Side-chain replacements in a minibinder for a Saccharothrix dehydratase

The target is 3-hydroxyacyl-[acyl-carrier-protein] dehydratase from Saccharothrix.

Target sequence: MIDADGIRAVLPHRPPMLLVDRVDECVDGERIRAVRQVVATEPWFAASGVPVADAYPQALMLESWAQTAGVLVTKESPNPDVLSGTVMLFGSASGVEFHGQVTAGQVMEHHVTIGRVIGDSVVAGGKTVVDGETVMTVDQIIMMFQPASVLRPQAVGKEESHA

Starting binder sequence: MYTEEELEEIRKRIESGDEKVYDEIIEYAKENAGPNALEVYQMVGIIKIMRKQGLNASVFLYLLLKFLKNPYN

Co-folded model of the target and the binder:
């Protein structure tokens, strides 16, 4: 069990874009199960004018699932400040399929399983379940460890000294 | 900081399939968002995944553009 404070110690995401409420099971290097409740007060409802009764956007379902994957792969070496060391970046995904909808008040249950680790890359996949029904599947996501310096501007030449 | 007009142009470029605009967004975030640059990387990644599969990313694009308007908040 990892609570909200534990998730903040691992992930750099913060409200309103922190989309994992609690981790219920985590087997290091293997799999994770986490939950996110869709709430009527989420900013995208108010800002976009989309009715609360409408289905949660598919892109946010995928983002919430991907953050759960981020917990699994970074938990043993957390870097929530992302200022130095290494960071985890999402590279690509395949086989993202949506099989159902989720609405406000329902709870998404994300399942992520690591398939392979190849150098600096981790391949994982899984699903999202709502009320016992699979609503999303992901065949593969590729996540890549990178130095934190990739998040900062490259120095644009040296400033010249002129006497 | 992007202006409203620049944000609308970014939306149009993404919706037309311009792949180079993502690199411009990421470079902007590196210069202007500090640690929040990672969040921009992640949002761009999700949008690219969804669009590559022909899936609708419009709400997430809206959220990204809103974030780019004021990346310090």
């Amino acid at each position: 069990m990892i609570d909200a404070d534990g998730i903040r110690a691992v992930l750099p995401h913060r409200p309103p874009m922190l989309l994992v409420d609690r981790v219920d099971e985590c087997v290091d290097g293997e799999r994770i199960r986490a939950v996110r409740q869709v709430v009527a007060t989420e900013p995208w409802f108010a800002a976009s004018g989309v009715p609360v009764a409408d289905a949660y956007p598919q892109a946010l379902m995928l983002e919430s699932w991907a953050q759960t994957a981020g917990v699994l792969v970074t938990k043993e070496s957390p870097n929530p400040d992302v200022l130095s060391g290494t960071v985890m970046l999402f590279g690509s995904a395949s086989g993202v399929e949506f099989h159902g909808q989720v609405t406000a008040g329902q709870v998404m249950e994300h399942h992520v399983t690591i398939g392979r680790v190849i150098g600096d890359s981790v391949v994982a996949g899984g699903k999202t379940v709502v009320d016992g029904e699979t609503v999303m599947t992901v065949d593969q996501i590729i996540m890549m460890f990178q130095p934190a310096s990739v998040l900062r501007p490259q120095a644009v030449g040296k400033e010249e000294s002129h006497a | 900081m992007y202006t409203e007009e620049e944000l609308e142009e970014i939306r149009k470029r993404i919706e037309s399939g311009d792949e180079k605009v993502y690199d411009e967004i990421i470079e902007y975030a590196k210069e202007n968002a500090g640690p929040n640059a990672l969040e921009v990387y992640q949002m761009v990644g999700i949008i690219k995944i969804m669009r590559k599969q022909g899936l609708n990313a419009s709400v997430f694009l809206y959220l990204l553009l809103k974030f780019l308007k004021n990346p310090y908040n």

All structures and effects on binding described here are computed predictions, not laboratory measurements.

1. The first candidate changes the binder's Glu31 to Tyr and Met50 to His. Glu31, on the second helix, grazes target Pro153, while Met50, on the third, sits among target Gln58, Ala59, Leu62 and Phe98. Here is the call for the pair: predicted binding is sharply down. No reliable bound arrangement emerges. A polar ring may suit the largely nonpolar site of Met50 poorly, but this candidate cannot separate the two replacements.

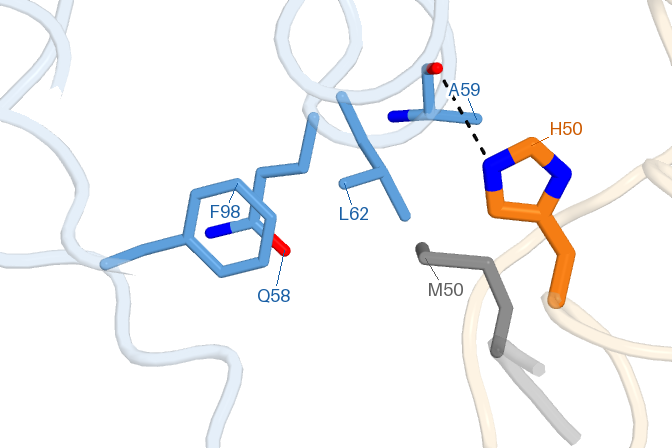
Met50 to His beside target Gln58, Ala59, Leu62 and Phe98, with the old side chain gray, the new one orange and target residues blue. Each close-up shows one of several predicted models, with close polar atoms joined by dashes; the description keeps to bonds found in a majority of the models.

2. Leu38 goes to Tyr and Gln53 to Asn, both on the binder's third helix. Leu38 touches target Pro12 and Leu151, and Gln53 hydrogen-bonds to the target backbone at Gly95 and Val96. Taken together, the replacements appear to favor modelled binding, and this becomes the current lead. Tyr38 keeps the old contacts, adds target His13, Val82 and Leu89, and hydrogen-bonds to the backbone of Met88, whereas Asn53 only brushes the target. Fuller occupation of the pocket at 38 is the likelier benefit, though neither change is isolated.

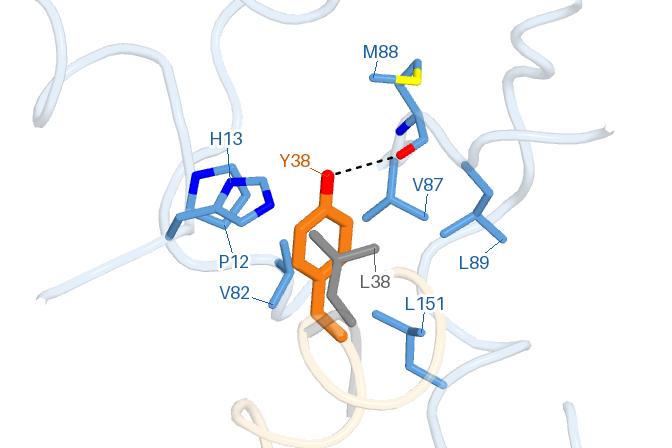
Leu38 to Tyr among target Pro12, His13, Val82, Met88, Leu89 and Leu151.

3. Binder Met50 goes to His alone, at its site against target Gln58, Ala59, Leu62 and Phe98. Binding after this replacement is predicted to be much weaker. The binder again lacks a dependable placement, so His50 is damaging even without Tyr31. The site probably needs a flexible, nonpolar chain and cannot satisfy histidine's ring nitrogens.

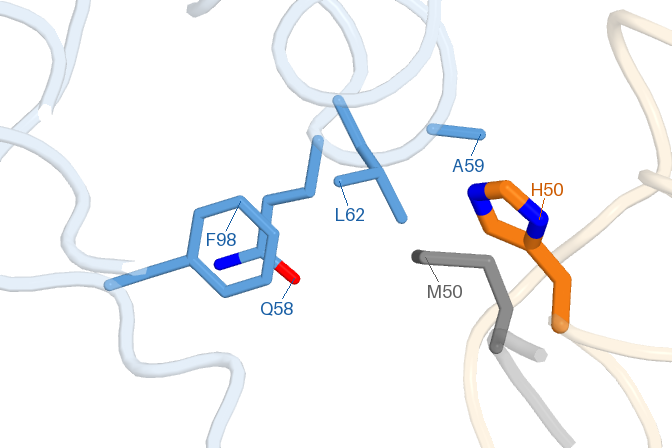
Met50 to His beside target Gln58, Ala59, Leu62 and Phe98.

4. The binder takes Pro35 to Ser and Phe60 to Tyr. Pro35 skims the target loop from Asp81 to Leu83, and Phe60, on the fourth helix, meets target Met17, Ala59, Leu60 and Glu63. This variant's affinity is estimated to be close to that of the current lead, which stays. Ser35 grazes only target Val82. Tyr60 keeps its neighbors and adds a hydrogen bond to target Glu63, which may merely repay the cost of taking both groups out of water.

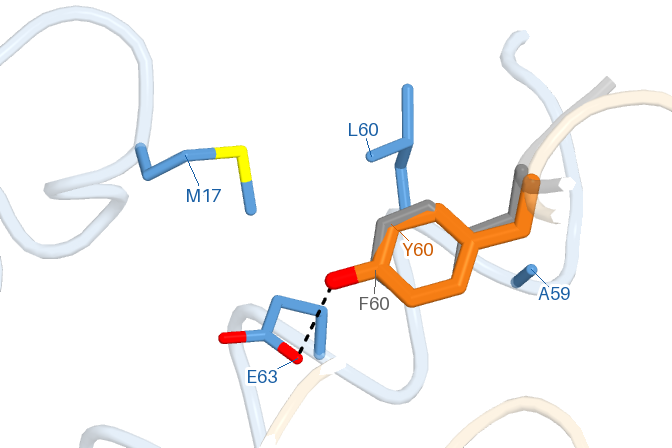
Phe60 to Tyr with target Met17, Ala59, Leu60 and Glu63.

5. This candidate changes Leu55 to Ala and Leu63 to Ser. Leu55, in a binder loop, rests on target Val96 and Phe98, while Leu63, on the fourth helix, rests on target Trp44 and Leu60. The variant is expected to bind less tightly than the current lead. Ala55 retains only Phe98 and Ser63 only Trp44. Reduced nonpolar coverage is a plausible cause, at either position or both.

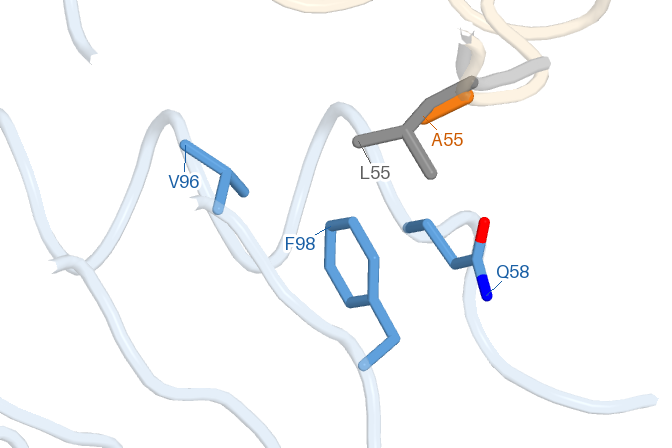
Leu55 to Ala near target Gln58, Val96 and Phe98.

6. Binder Glu31 goes to Tyr and Ile49 to Phe. Glu31 touches target Pro153, and Ile49, on the third helix, lies against the target strand at Ser92 and Ala93. Here is the call for these replacements: computed binding is far down. The complex has no trustworthy arrangement. A phenyl ring may be too bulky beside the strand, although Tyr31 could also be responsible.

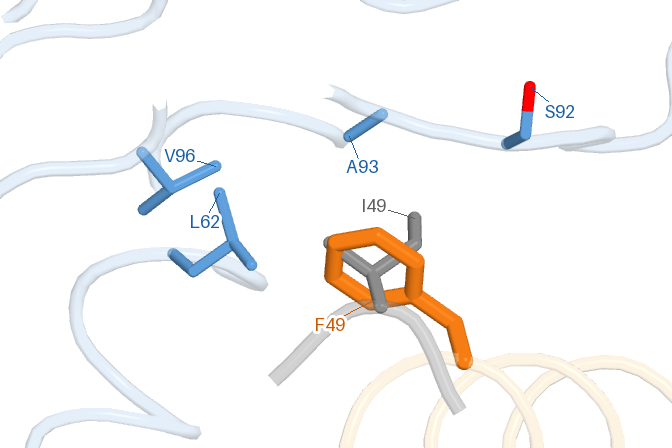
Ile49 to Phe near target Leu62, Ser92, Ala93 and Val96.

7. Next come Ile49 to Lys and Lys66 to Glu. Binder Ile49 contacts target Ser92 and Ala93, and binder Lys66, on the fourth helix, contacts target Ala47. Taken as a pair, they appear to disfavor predicted binding strongly. No convincing complex forms. Lysine may bury an unpaired charge where compact isoleucine fits, but the charge reversal at 66 clouds that reading.

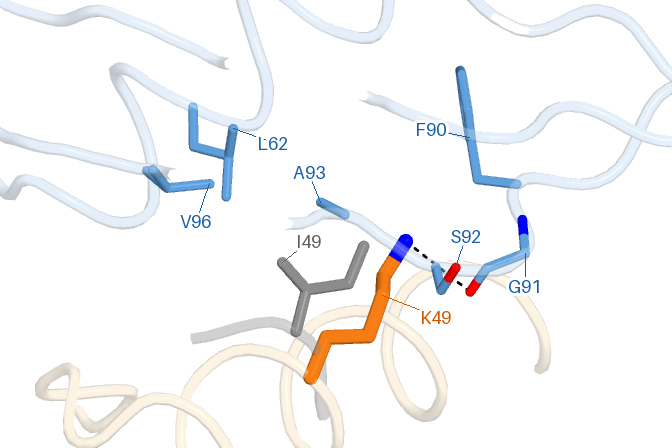
Ile49 to Lys near target Leu62, Phe90, Ser92, Ala93 and Val96.

8. Ile46, on the binder's third helix, goes to Leu. The isoleucine leans on Leu62 and Glu63 of a target helix. Binding after the replacement is modelled as weaker. Leu46 keeps Leu62 but loses Glu63, and binder Glu39 gives up a hydrogen bond to the backbone of target Arg14. Since the two side chains are isomers, the branching pattern probably determines the fit.

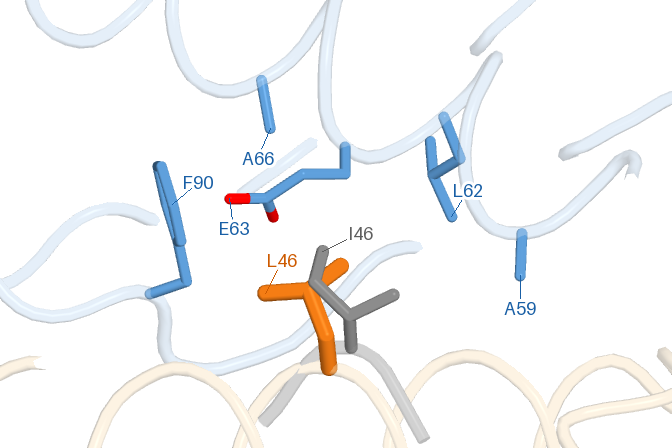
Ile46 to Leu with target Ala59, Leu62, Glu63, Ala66 and Phe90.

9. Binder Phe60, which meets target Met17, Ala59, Leu60 and Glu63, goes to Met. The variant's affinity is estimated to be higher than that of the current lead, and it takes over. Met60 keeps these neighbors except Leu60, and binder Asn53 gains a hydrogen bond to the backbone of target Val96. A flexible chain may let the helices settle more comfortably, but the contacts alone do not explain the gain.

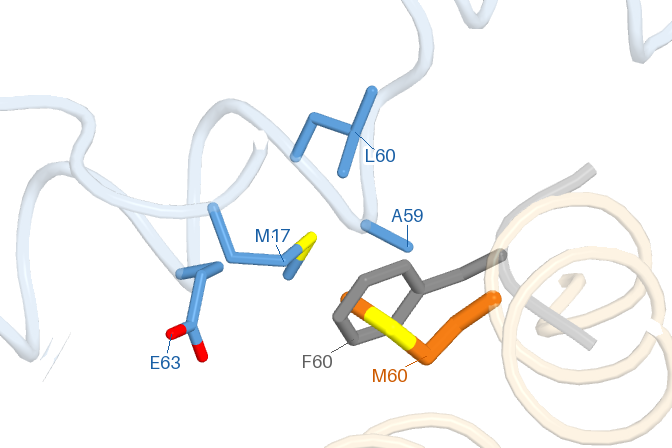
Phe60 to Met with target Met17, Ala59, Leu60 and Glu63.

10. Binder Tyr38 goes to Gln, in the pocket formed by target Pro12, His13, Val82, Leu89 and Leu151. This variant is expected to bind far less tightly than the current lead. Its position on the target becomes uncertain. The mostly nonpolar pocket accepts leucine and tyrosine, so a polar amide probably costs too much to bury there.

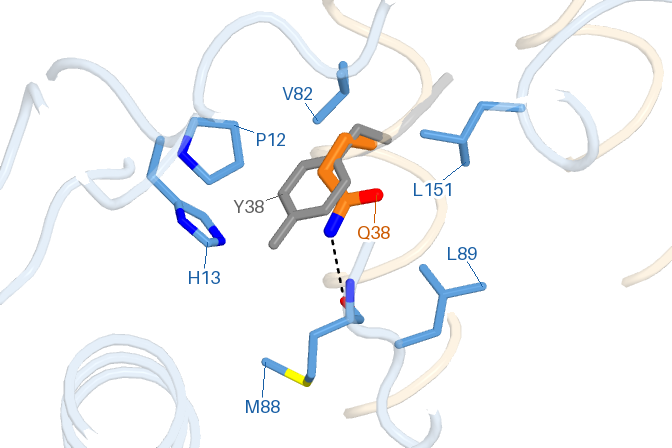
Tyr38 to Gln among target Pro12, His13, Val82, Met88, Leu89 and Leu151.

11. The binder takes Glu39 to Ser and Met60 to Val. Glu39, on the third helix, lightly touches target His13, Arg14 and Met17, while Met60 contacts target Met17, Ala59 and Glu63. Here is the call for the combination: predicted binding is steeply down. Ser39 makes no lasting contact, and Val60 reaches only target Ala59 and Leu60. Both shorter side chains withdraw from target Met17, which may account for the loss, though their shares are unknown.

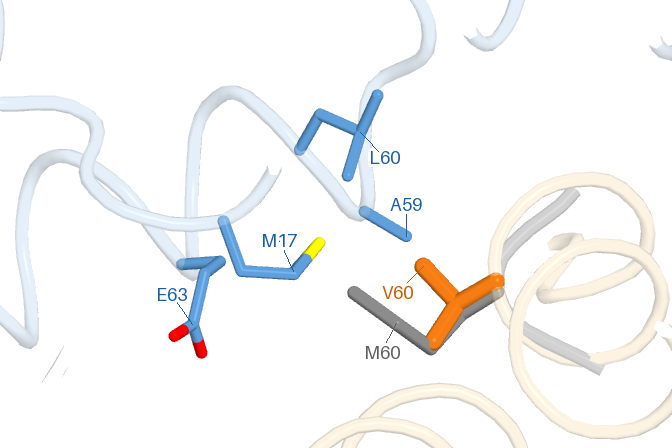
Met60 to Val with target Met17, Ala59, Leu60 and Glu63.

12. Neighbors on the binder's third helix change, Ala37 to Phe and Tyr38 to Ala. Ala37 touches target Leu151, and Tyr38 fills the pocket of target Pro12, His13, Val82, Leu89 and Leu151. Taken together, these appear to disfavor modelled binding. Phe37 reaches Leu89 and Leu151, Ala38 only grazes Leu89, and binder Tyr41 loses its hold on target Val150 and Leu151. A ring next door apparently cannot make up for the vacated pocket.

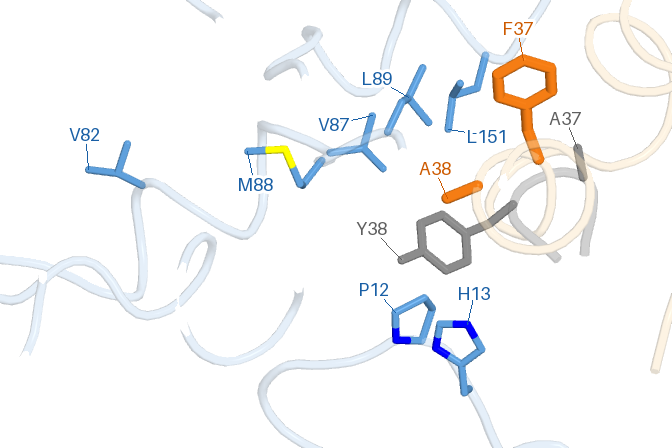
Tyr38 to Ala and Ala37 to Phe near target Pro12, His13, Val82, Leu89 and Leu151.

13. Binder Leu63 goes to Val and Lys66 to His. Leu63 sits against target Trp44 and Leu60, while Lys66 has no persistent contact in the current lead. Binding after these replacements is predicted to be weaker. Val63 keeps Trp44 but trades Leu60 for target Met17, and His66 also touches Trp44. Like serine, valine fails to reach target Leu60, suggesting that leucine's length matters, although neither is tested alone.

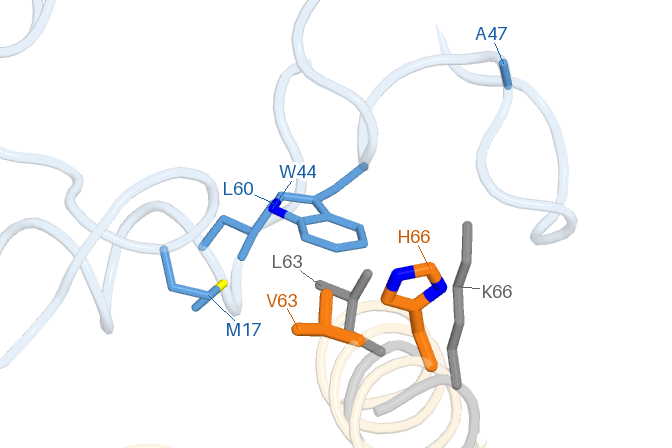
Leu63 to Val and Lys66 to His near target Met17, Trp44, Ala47 and Leu60.

14. On the binder's third helix, Glu39 goes to Met and Gly45 to Gln. Glu39 skims target His13, Arg14 and Met17, and Gly45 has no regular partner. The variant's affinity is estimated to be higher than that of the current lead, so both replacements are carried forward. Met39 settles against target His13 and Met17, and Gln45 against target Phe90. Either added contact could help, and replacing glycine may also steady the helix.

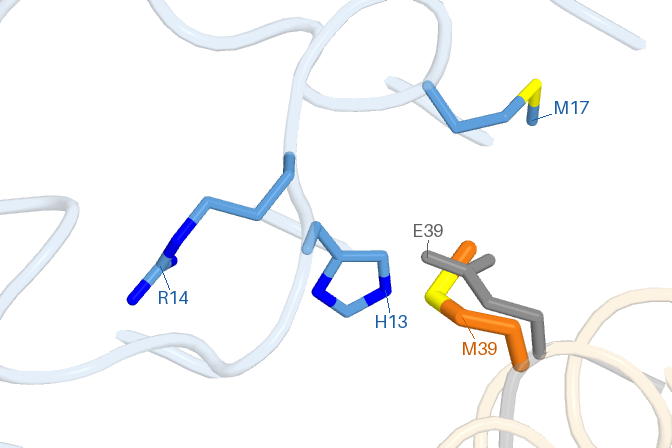
Glu39 to Met beside target His13, Arg14 and Met17.

15. Binder Gln42, also on the third helix, goes to Phe. The glutamine hydrogen-bonds to the target backbone at Met88 and Phe90 and lies against Leu89 and Phe90. The variant should, by prediction, bind less tightly than the current lead. Phe42 touches target His13, Glu63, Ala66, Gln67 and Phe90 but cannot form those hydrogen bonds, and binder Asn53 loses its backbone bonds too. Broader contact seems a poor substitute for an amide paired with the strand.

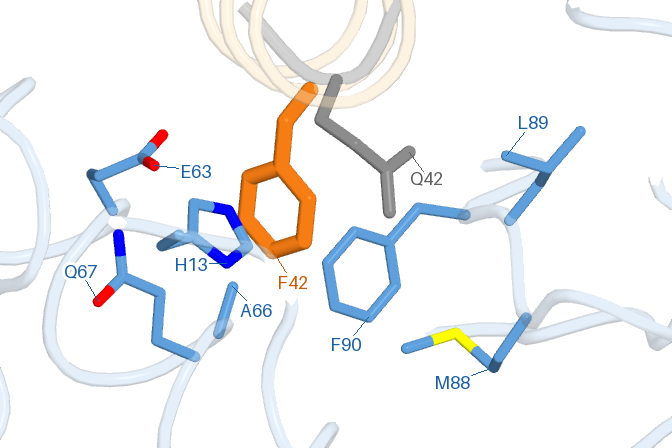
Gln42 to Phe among target His13, Glu63, Ala66, Gln67, Met88, Leu89 and Phe90.

16. This candidate changes Val40 to Ile and Arg51 to Leu, third-helix binder residues with no sustained target contact. Here is the call for the two: predicted binding is about flat, and the current lead stands. Neither new side chain engages the target, which probably explains the indifference.

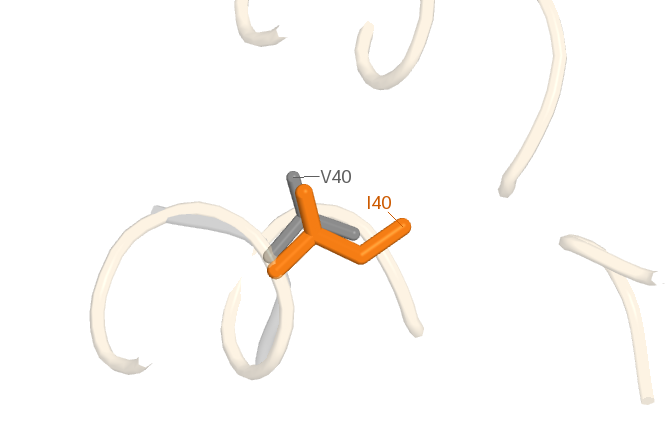
Val40 to Ile, with no target residue close enough to be drawn.

17. Leu55, in the binder loop against target Val96 and Phe98, goes to Phe. Taken on its own, the replacement appears roughly neutral for computed binding and is not kept. Phe55 retains Phe98 but loses Val96. The larger nonpolar surface may offset the lost contact.

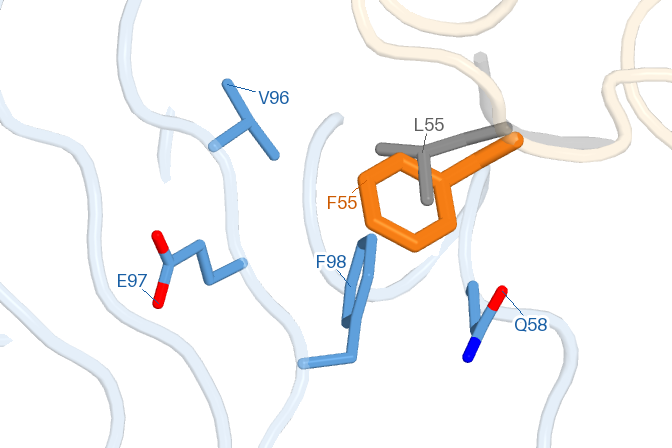
Leu55 to Phe near target Gln58, Val96, Glu97 and Phe98.

The best design overall is candidate 14, which carries Leu38 to Tyr, Glu39 to Met, Gly45 to Gln, Gln53 to Asn and Phe60 to Met. Its interface is confidently modelled, and its predicted binding is far stronger than that of the starting design.

Final binder sequence: MYTEEELEEIRKRIESGDEKVYDEIIEYAKENAGPNAYMVYQMVQIIKIMRKNGLNASVMLYLLLKFLKNPYN

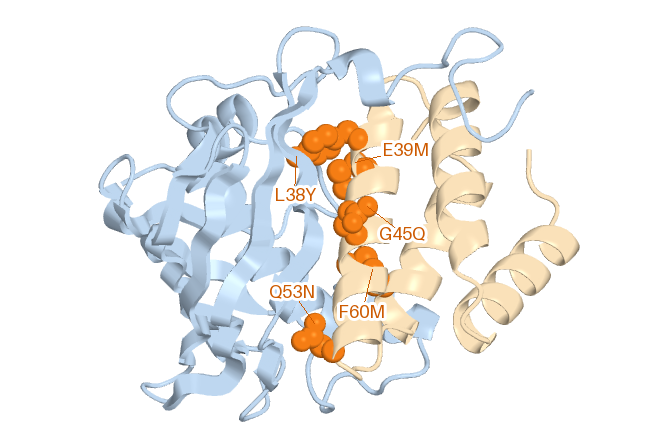
The whole final complex, with the target pale blue, the binder pale orange and side chains that differ from the start as orange spheres.

Against this target, the predictions favor well-fitted nonpolar side chains on the binder's third and fourth helices. Position 38 suits tyrosine in the pocket between target Pro12, Val82, Leu89 and Leu151. Position 50 suits methionine against target Leu62 and Phe98, and position 46 prefers isoleucine to leucine. At 60, beside target Met17, methionine is favored over phenylalanine. Evidence from paired replacements also supports Met39, Gln45, Ile49 and Leu63, while position 55 accepts leucine or phenylalanine.

The favored polar contacts are with the target backbone. Binder Gln42 bonds to Met88 and Phe90, binder Asn53 to Ala93, Gly95 and Val96, and binder Lys30 to Val150, though only Gln42 is tested by a lone replacement.

The predictions argue against glutamine at binder position 38, histidine at 50 and phenylalanine at 42. With less certainty, they also discourage bulk or charge at 49 and shorter side chains at 38, 60 and 63.